# Fitting a minibinder to a SnoaL-like polyketide cyclase

This site on a SnoaL-like polyketide cyclase from Actinomycetes mixes two kinds of chemistry. Aspartate and arginine side chains need polar partners if they are to give up water, while nearby methionines, leucines, prolines and aromatic rings offer greasy surface to cover. The binder, a helical protein of 65 residues, has to accommodate both. Every structure and outcome here is predicted by computation, and no binding was measured.

Target sequence: MQTERNKLLYRRWIEEMWHADPANMDQLAAELAAPGFVAHWPDREARGPEALAEMVRRGVSMFTDVKVAVEVGPLADGDLVSGRWVFRGSYNGELPGAPVAAGTEVVFAGIDVMRCADGKFVEYWVSSDGLEFMKQLGFTPKP

Starting binder: MLSEKVKRLLERASRVIDAMKNGDKGKVSDEEIAEVFEQLLGAAFFSDDKEELRALLEFIRKLVE

Folding the sequences together gives this model.
């Protein structure tokens, strides 16, 4: 059924793509996303399957260990699939000006939505807990 | 070197921060503060330049301070 296939595609995005060997990320992105894929970031739109690969590479680059899991869902209706995910990582110490030490555990969550067509992602939106992320890296002000 | 896109974003962020701290005639909405925060995060996430990344992270810190 189309919605069940979309849920499986979403689980590959969260559970396979985010844990892939960096050498396989471009291949996986092309398997998951259509050539016309569009990702809507707060500051830009990114196009093509390489947008997924770039997101994952940048997301993991700040950590020595990363685990991402579906916390709620995925939920699918029509051509849309969505889930609430949790990201866990061990900070690698490389962000300029971050006051916390390498090895600090970071946990934050978000919700994303994928539009699907013909067994591939064609459009992407995400909202993540950016304030919680920055708080755990020590960038928030004291109470 | 900061890109032109980032320079414009930091200028906007600076105006929002000043308005928040002074509480004066440049009153800013919660929506604009949230939008600027999300744009700073996005720009930082995609930055390839350490100078640029440092500036973006510093403005994030100021905005949430």
């Amino acid at each position: 059924m189309q919605t069940e296939r979309n849920k499986l595609l979403y689980r590959r995005w969260i559970e396979e793509m985010w844990h892939a060997d960096p050498a396989n990320m471009d291949q996986l992105a092309a398997e998951l996303a259509a050539p016309g894929f569009v990702a809507h970031w707060p500051d830009r739109e990114a196009r093509g399957p390489e947008a997924l690969a770039e997101m994952v590479r940048r997301g993991v680059s700040m950590f020595t260990d990363v685990k991402v899991a579906v916390e709620v869902g995925p939920l699918a209706d029509g051509d849309l699939v969505s889930g609430r995910w949790v990201f866990r990582g061990s900070y690698n110490g490389e962000l300029p000006g971050a006051p916390v030490a390498a090895g600090t555990e970071v946990v934050f969550a978000g919700i994303d939505v994928m539009r699907c067509a013909d067994g591939k992602f064609v459009e992407y939106w995400v909202s993540s807990d950016g304030l919680e992320f920055m708080k755990q890296l020590g960038f928030t002000p004291k109470p | 070197m900061l890109s032109e896109k980032v320079k414009r974003l930091l200028e906007r962020a600076s105006r929002v921060i000043d308005a928040m701290k002074n509480g004066d005639k440049g009153k800013v909405s919660d929506e604009e503060i949230a939008e600027v925060f999300e744009q700073l995060l996005g720009a930082a996430f995609f930055s390839d330049d350490k100078e640029e990344l440092r500036a973006l992270l510093e403005f994030i810190r100021k905005l949430v301070e």

Each mutant is made from, and compared with, the best design so far, called the baseline.

## Lys5→Gln/Gln39→Phe

Lys5→Gln/Gln39→Phe is strongly disfavored by the calculation. In the baseline, Lys5 on helix 1 forms a salt bridge with target Asp43, and Gln39 on helix 2 hydrogen-bonds to the backbone of target Pro42. The mutant has no reliable placement, plausibly because it gives up both a charge and a hydrogen-bonding group.

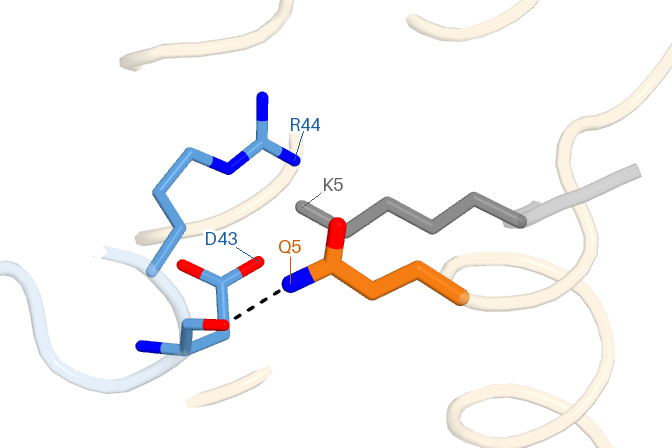
Lys5→Gln is shown with the old side chain gray, the new one orange, and target Asp43 and Arg44 blue. Here and below, any dashes link polar atoms that lie close in one sampled model; the text follows the consensus of the predictions, so the two can differ.

## Leu41→Val/Leu57→Ser

Leu41→Val/Leu57→Ser comes out about level in the prediction and is not kept. On helix 2, Val41 still touches target Met134 and trades Gly130 for Phe133. On helix 3, Ser57 loses target Leu95 but keeps Phe139 and hydrogen-bonds to the Pro96 backbone. That bond and new packing elsewhere may offset the smaller side chains.

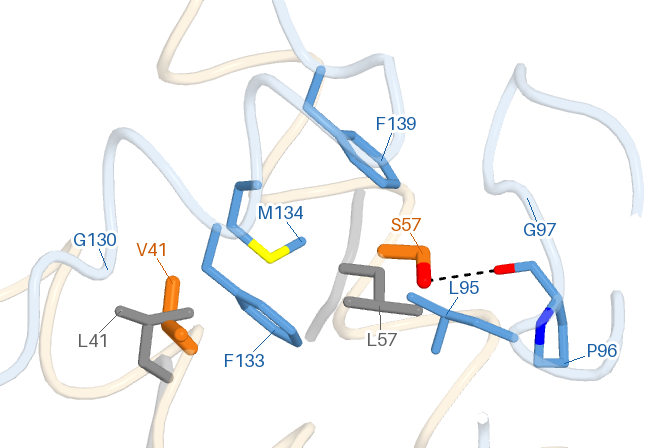
Leu41→Val/Leu57→Ser appears with target Leu95, Pro96, Phe133, Met134 and Phe139.

## Lys5→Tyr/Ala43→Val

The prediction puts Lys5→Tyr/Ala43→Val far behind. Tyrosine cannot replace the salt bridge to target Asp43, and valine adds bulk where the binder's backbone hydrogen-bonds to that same aspartate. Either could explain why no convincing complex forms.

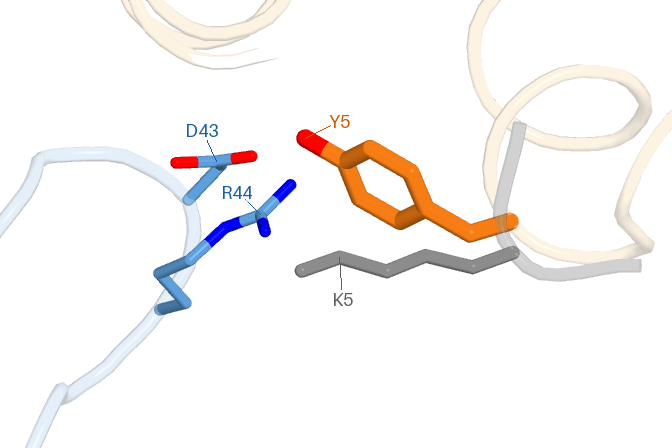
Lys5→Tyr is laid onto the baseline pose beside target Asp43 and Arg44.

## Phe46→Gln/Arg61→Ile

Phe46→Gln/Arg61→Ile comes out far behind. The baseline's Phe46, at the end of helix 2, lies against target Trp41, Arg44, Glu54 and Arg58, while its Arg61 touches target Phe139. Losing the well-surrounded ring may be why the mutant's position is uncertain, though neither edit is tested alone.

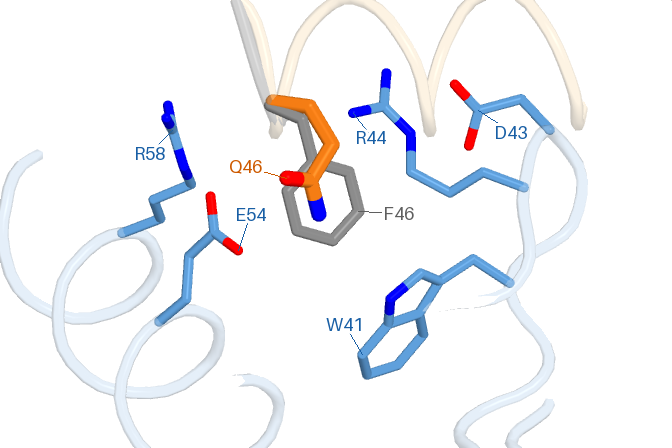
Phe46→Gln is overlaid on the baseline pose among target Trp41, Arg44, Glu54 and Arg58.

## Phe45→Ala/Leu57→Ala

The calculation heavily disfavors Phe45→Ala/Leu57→Ala. Binder Phe45 covers target Met55, Arg58, Gly59 and Met62, and binder Leu57 covers target Leu95, Pro96 and Phe139. Alanines offer much less surface, and no dependable pose emerges. Since serine is tolerated at 57 in another pairing, suspicion falls more on position 45.

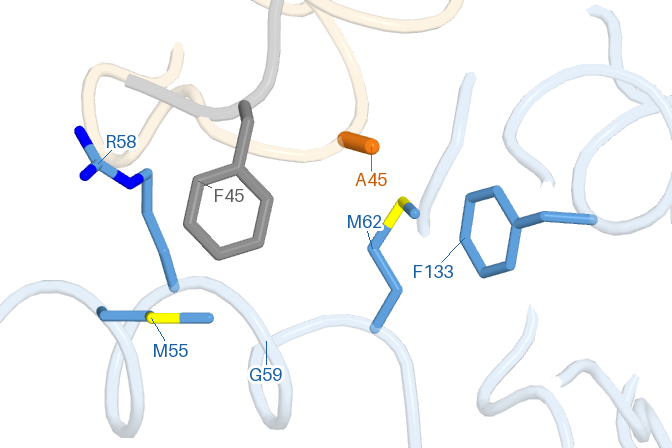
Phe45→Ala is drawn with target Met55, Arg58, Gly59 and Met62.

## Glu38→Asp/Gly42→Ser

Glu38→Asp/Gly42→Ser is favored by the calculation and becomes the baseline. On helix 2, Asp38 keeps the glutamate's contact with target Pro42. Where the glycine only grazes target Asp43, Ser42 hydrogen-bonds to it and rests against both it and Pro42. The small hydroxyl seems the likelier source of the gain, although the two edits arrive together.

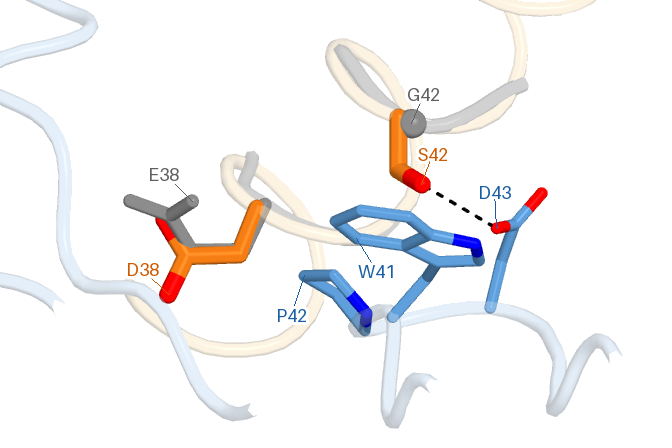
Glu38→Asp/Gly42→Ser is shown beside target Trp41, Pro42 and Asp43.

## Ile60→Phe

Ile60→Phe, on its own, falls far behind in the prediction. This helix 3 position keeps target Met134 and adds Phe139. Elsewhere, however, binder Ala43 loses its backbone hydrogen bond to target Asp43, and binder Phe37 leaves target Gly130. The larger ring may shift the whole binder, so that a local gain has a distant cost.

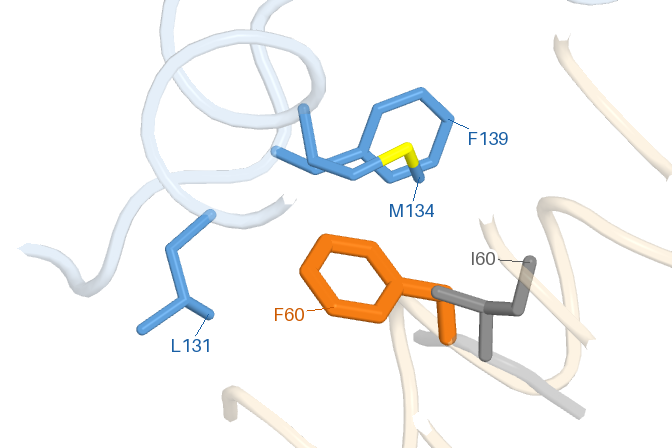
Ile60→Phe appears with target Leu131, Met134 and Phe139.

## Ala43→Glu/Arg54→Met

Ala43→Glu/Arg54→Met is sharply disfavored. Glutamate brings negative charge to a position whose backbone bonds to target Asp43, so repulsion is a reasonable guess. Methionine replaces a helix 3 arginine that leans on target Pro96. Without a trustworthy pose, neither effect can be traced.

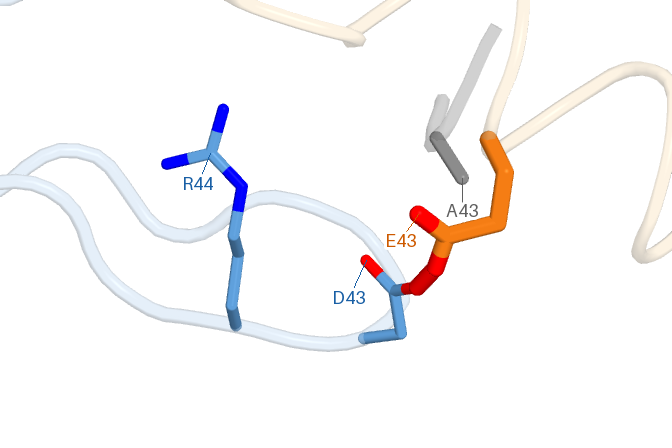
Ala43→Glu is drawn next to target Asp43 and Arg44.

## Ser42→Leu/Phe45→Gln

With Ser42→Leu/Phe45→Gln, the design comes out far behind. Leucine cannot make the serine's hydrogen bond to target Asp43, and glutamine puts a polar amide where a ring meets the target's methionines. Both look like chemical mismatches, and the mutant finds no settled placement.

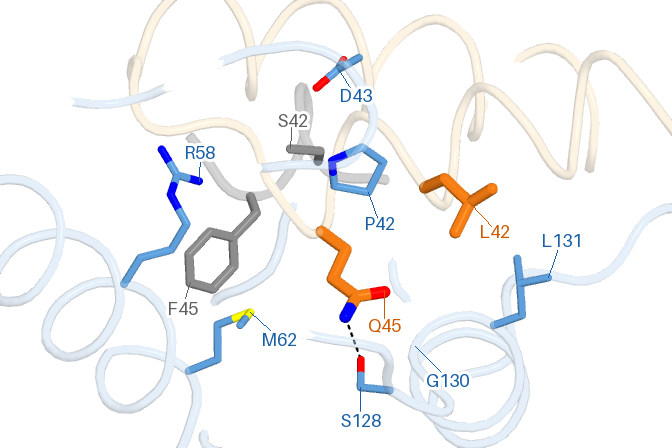
Ser42→Leu/Phe45→Gln is shown with target Pro42, Asp43, Arg58 and Met62.

## Ser42→Phe/Val64→Asp

The calculation disfavors Ser42→Phe/Val64→Asp. Binder Phe42 reaches target Trp41, Met55 and Val126 but forfeits the bond to Asp43, and binder Phe45 loses hold of target Arg58. Near the end of helix 3, Asp64 gives up the valine's packing against target Leu131. The new contacts apparently fail to repay these losses.

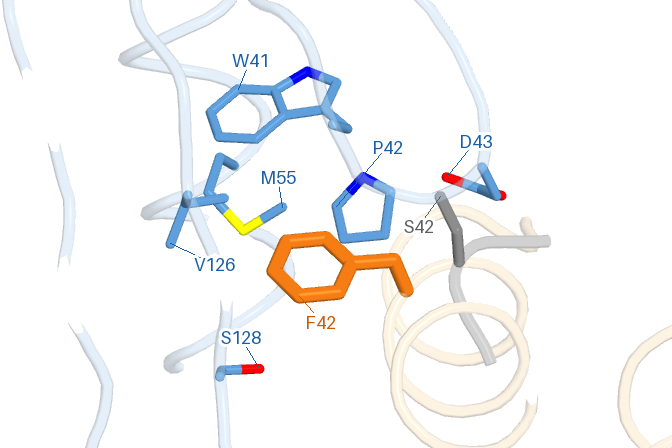
Ser42→Phe appears among target Trp41, Pro42, Asp43, Met55 and Val126.

## Phe45→Ile

Phe45→Ile comes out ahead in the prediction and joins the baseline. Isoleucine retains the packing and backbone hydrogen bond with target Arg58 while dropping Met55, Gly59 and Met62. The contacts alone do not explain the gain; perhaps a compact hydrophobic side chain seats more easily here.

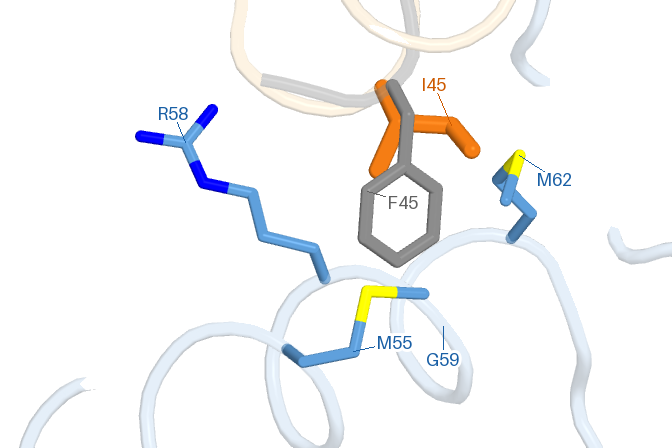
Phe45→Ile is shown with target Met55, Arg58, Gly59 and Met62.

## Phe37→Tyr/Ser42→His

Phe37→Tyr/Ser42→His is strongly disfavored by the calculation. Tyrosine adds a hydroxyl to a helix 2 ring lying on nonpolar target Gly130, Leu131 and Met134, and histidine may crowd the serine's spot beside target Asp43. Either might account for the lack of a credible pose.

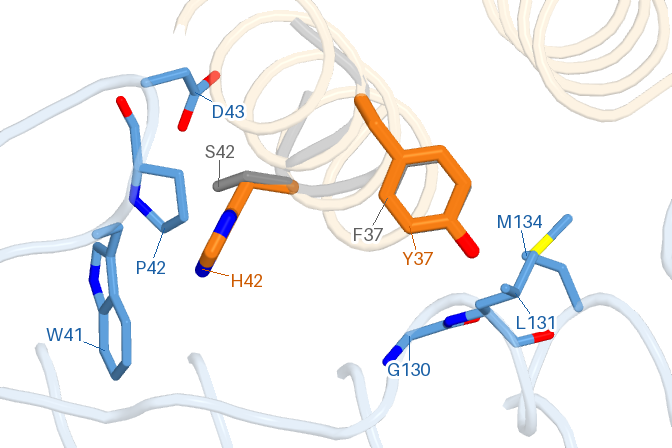
Phe37→Tyr/Ser42→His is laid onto the baseline pose near target Pro42, Asp43, Leu131 and Met134.

## Phe46→Trp/Leu57→Phe

The prediction leaves Phe46→Trp/Leu57→Phe far behind. Binder Trp46 keeps the old contacts and adds target Ala46 and Met55, while binder Phe57 trades target Pro96 for Leu95 and Met134. Meanwhile the binder's Leu41, Ile45 and Leu53 each lose packing, which suggests that the added bulk lifts neighbors away.

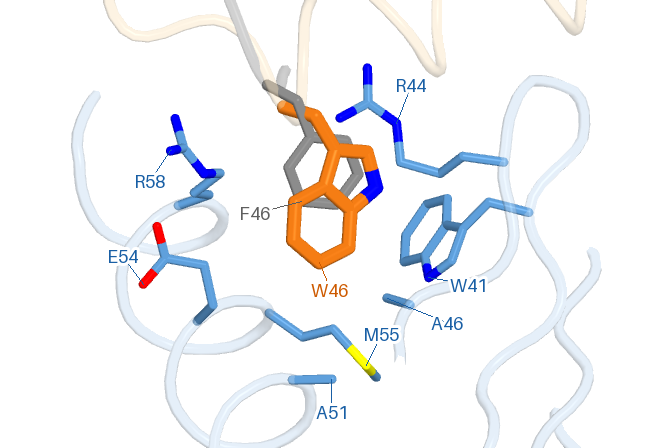
Phe46→Trp is drawn among target Trp41, Arg44, Ala46, Met55 and Arg58.

## Asp48→Ser/Leu53→Phe

Asp48→Ser/Leu53→Phe is disfavored by a wide margin. Serine removes the salt bridge from the binder's loop to target Arg58, and phenylalanine enlarges a helix 3 side chain already touching target Pro96. The mutant cannot be placed reliably, whether from lost charge pairing, crowding or both.

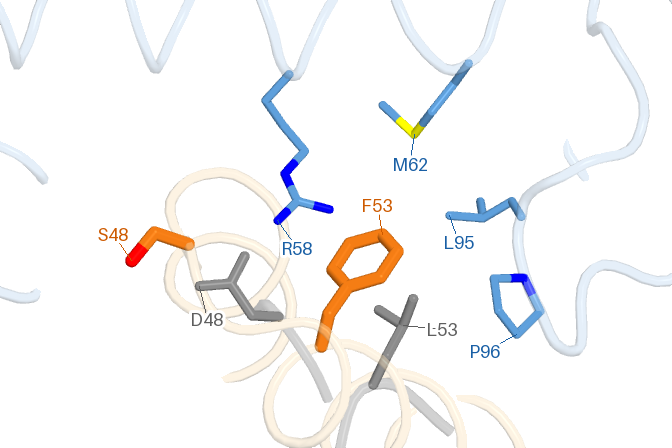
Asp48→Ser/Leu53→Phe appears with target Arg58, Met62, Leu95 and Pro96.

## Gln39→Met/Ile45→Phe

Gln39→Met/Ile45→Phe comes out behind. Binder Met39 still touches target Pro42 but loses the hydrogen bond to its backbone and the contact with Asp43. The restored ring leaves target Arg58 for a patch including Met62, Phe87, Phe108 and Phe133. This agrees with the earlier preference for isoleucine, though the lost amide may also matter.

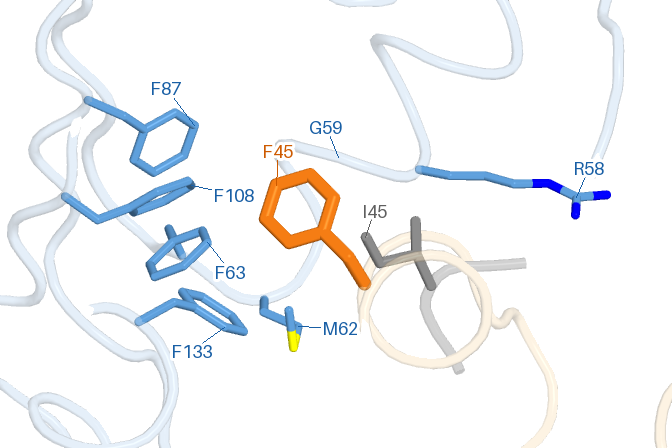
Ile45→Phe is shown with target Arg58, Met62, Phe87, Phe108 and Phe133.

## Lys50→Arg/Val64→Leu

The calculation favors Lys50→Arg/Val64→Leu, and both helix 3 edits enter the baseline. Arg50 reaches target Pro96, whereas the lysine has no consistent partner. Leu64 touches target Leu131 and Thr140, just as the valine does. Binder Phe46 and Leu57 also pick up target Met55 and Leu95, respectively, hinting at a snugger fit that could come from either edit.

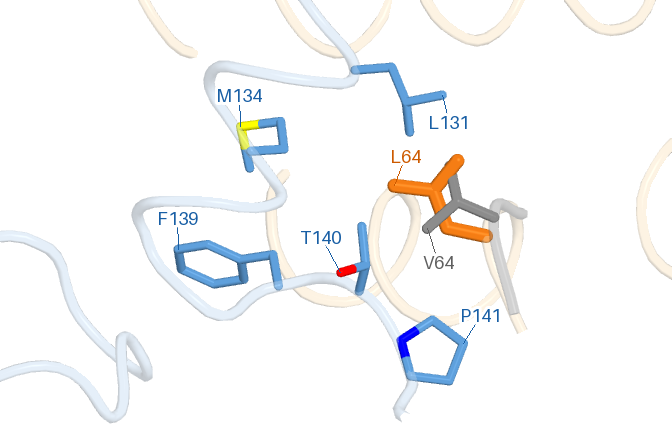
Val64→Leu is drawn beside target Leu131, Met134 and Thr140.

## Phe37→Ile/Arg54→Lys

Phe37→Ile/Arg54→Lys lands far behind in the prediction. Binder Lys54 preserves the contact with target Pro96, but isoleucine loses the ring's hold on target Gly130, Leu131 and Met134. Its shorter reach is the more likely cause, so a swap that suits position 45 need not suit position 37.

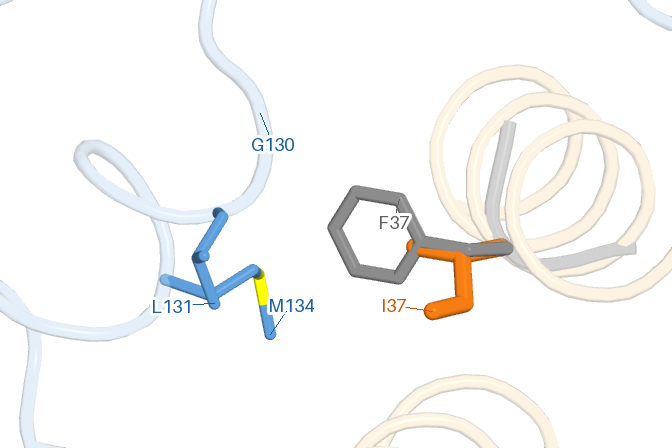
Phe37→Ile appears with target Gly130, Leu131 and Met134.

## The resulting design

The best design carries Glu38→Asp/Gly42→Ser/Phe45→Ile/Lys50→Arg/Val64→Leu. It comes out far ahead of the start, and its interface is predicted with confidence.

Final binder: MLSEKVKRLLERASRVIDAMKNGDKGKVSDEEIAEVFDQLLSAAIFSDDREELRALLEFIRKLLE

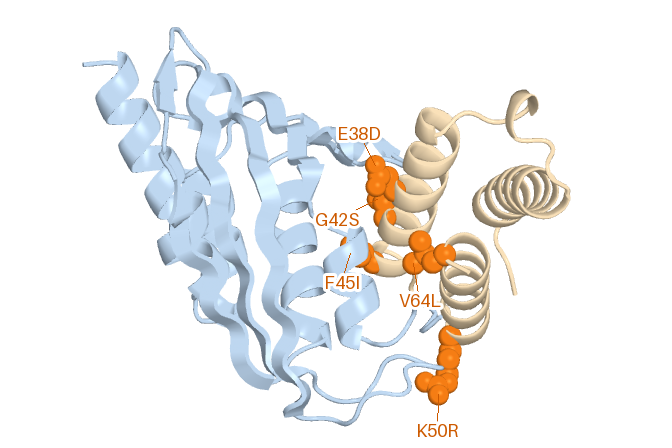
The final complex shows the target in pale blue, the binder in pale orange and the changed side chains as orange spheres.

## What this target wants

The predictions favor polar partners around target Pro42 and Asp43: a positive charge at binder position 5, an amide at 39, a small hydroxyl at 42 and a backbone hydrogen bond from alanine at 43. Around target Arg58, they favor a binder with compact, hydrophobic isoleucine at 45, phenylalanine at 46 and a carboxylate at 48.

Elsewhere the modelled interface rests mainly on packing. Binder Phe37 and the aliphatic side chains at 41, 60 and 64 cover the surface around target Leu131 and Met134. Binder Arg50, Leu53, Arg54 and Leu57 gather around target Pro96. Positions 41 and 57 tolerate smaller residues, at least as a valine and serine pair.

The predictions argue against removing the polar partners, adding negative charge at binder position 43 or 64, shortening 37, or putting larger rings at 42, 46, 53, 57 or 60. Among these warnings, only the one for position 60 rests on an isolated edit. Overall, they favor side chains that fit while leaving their neighbors' contacts intact, even over ones that touch more of the target.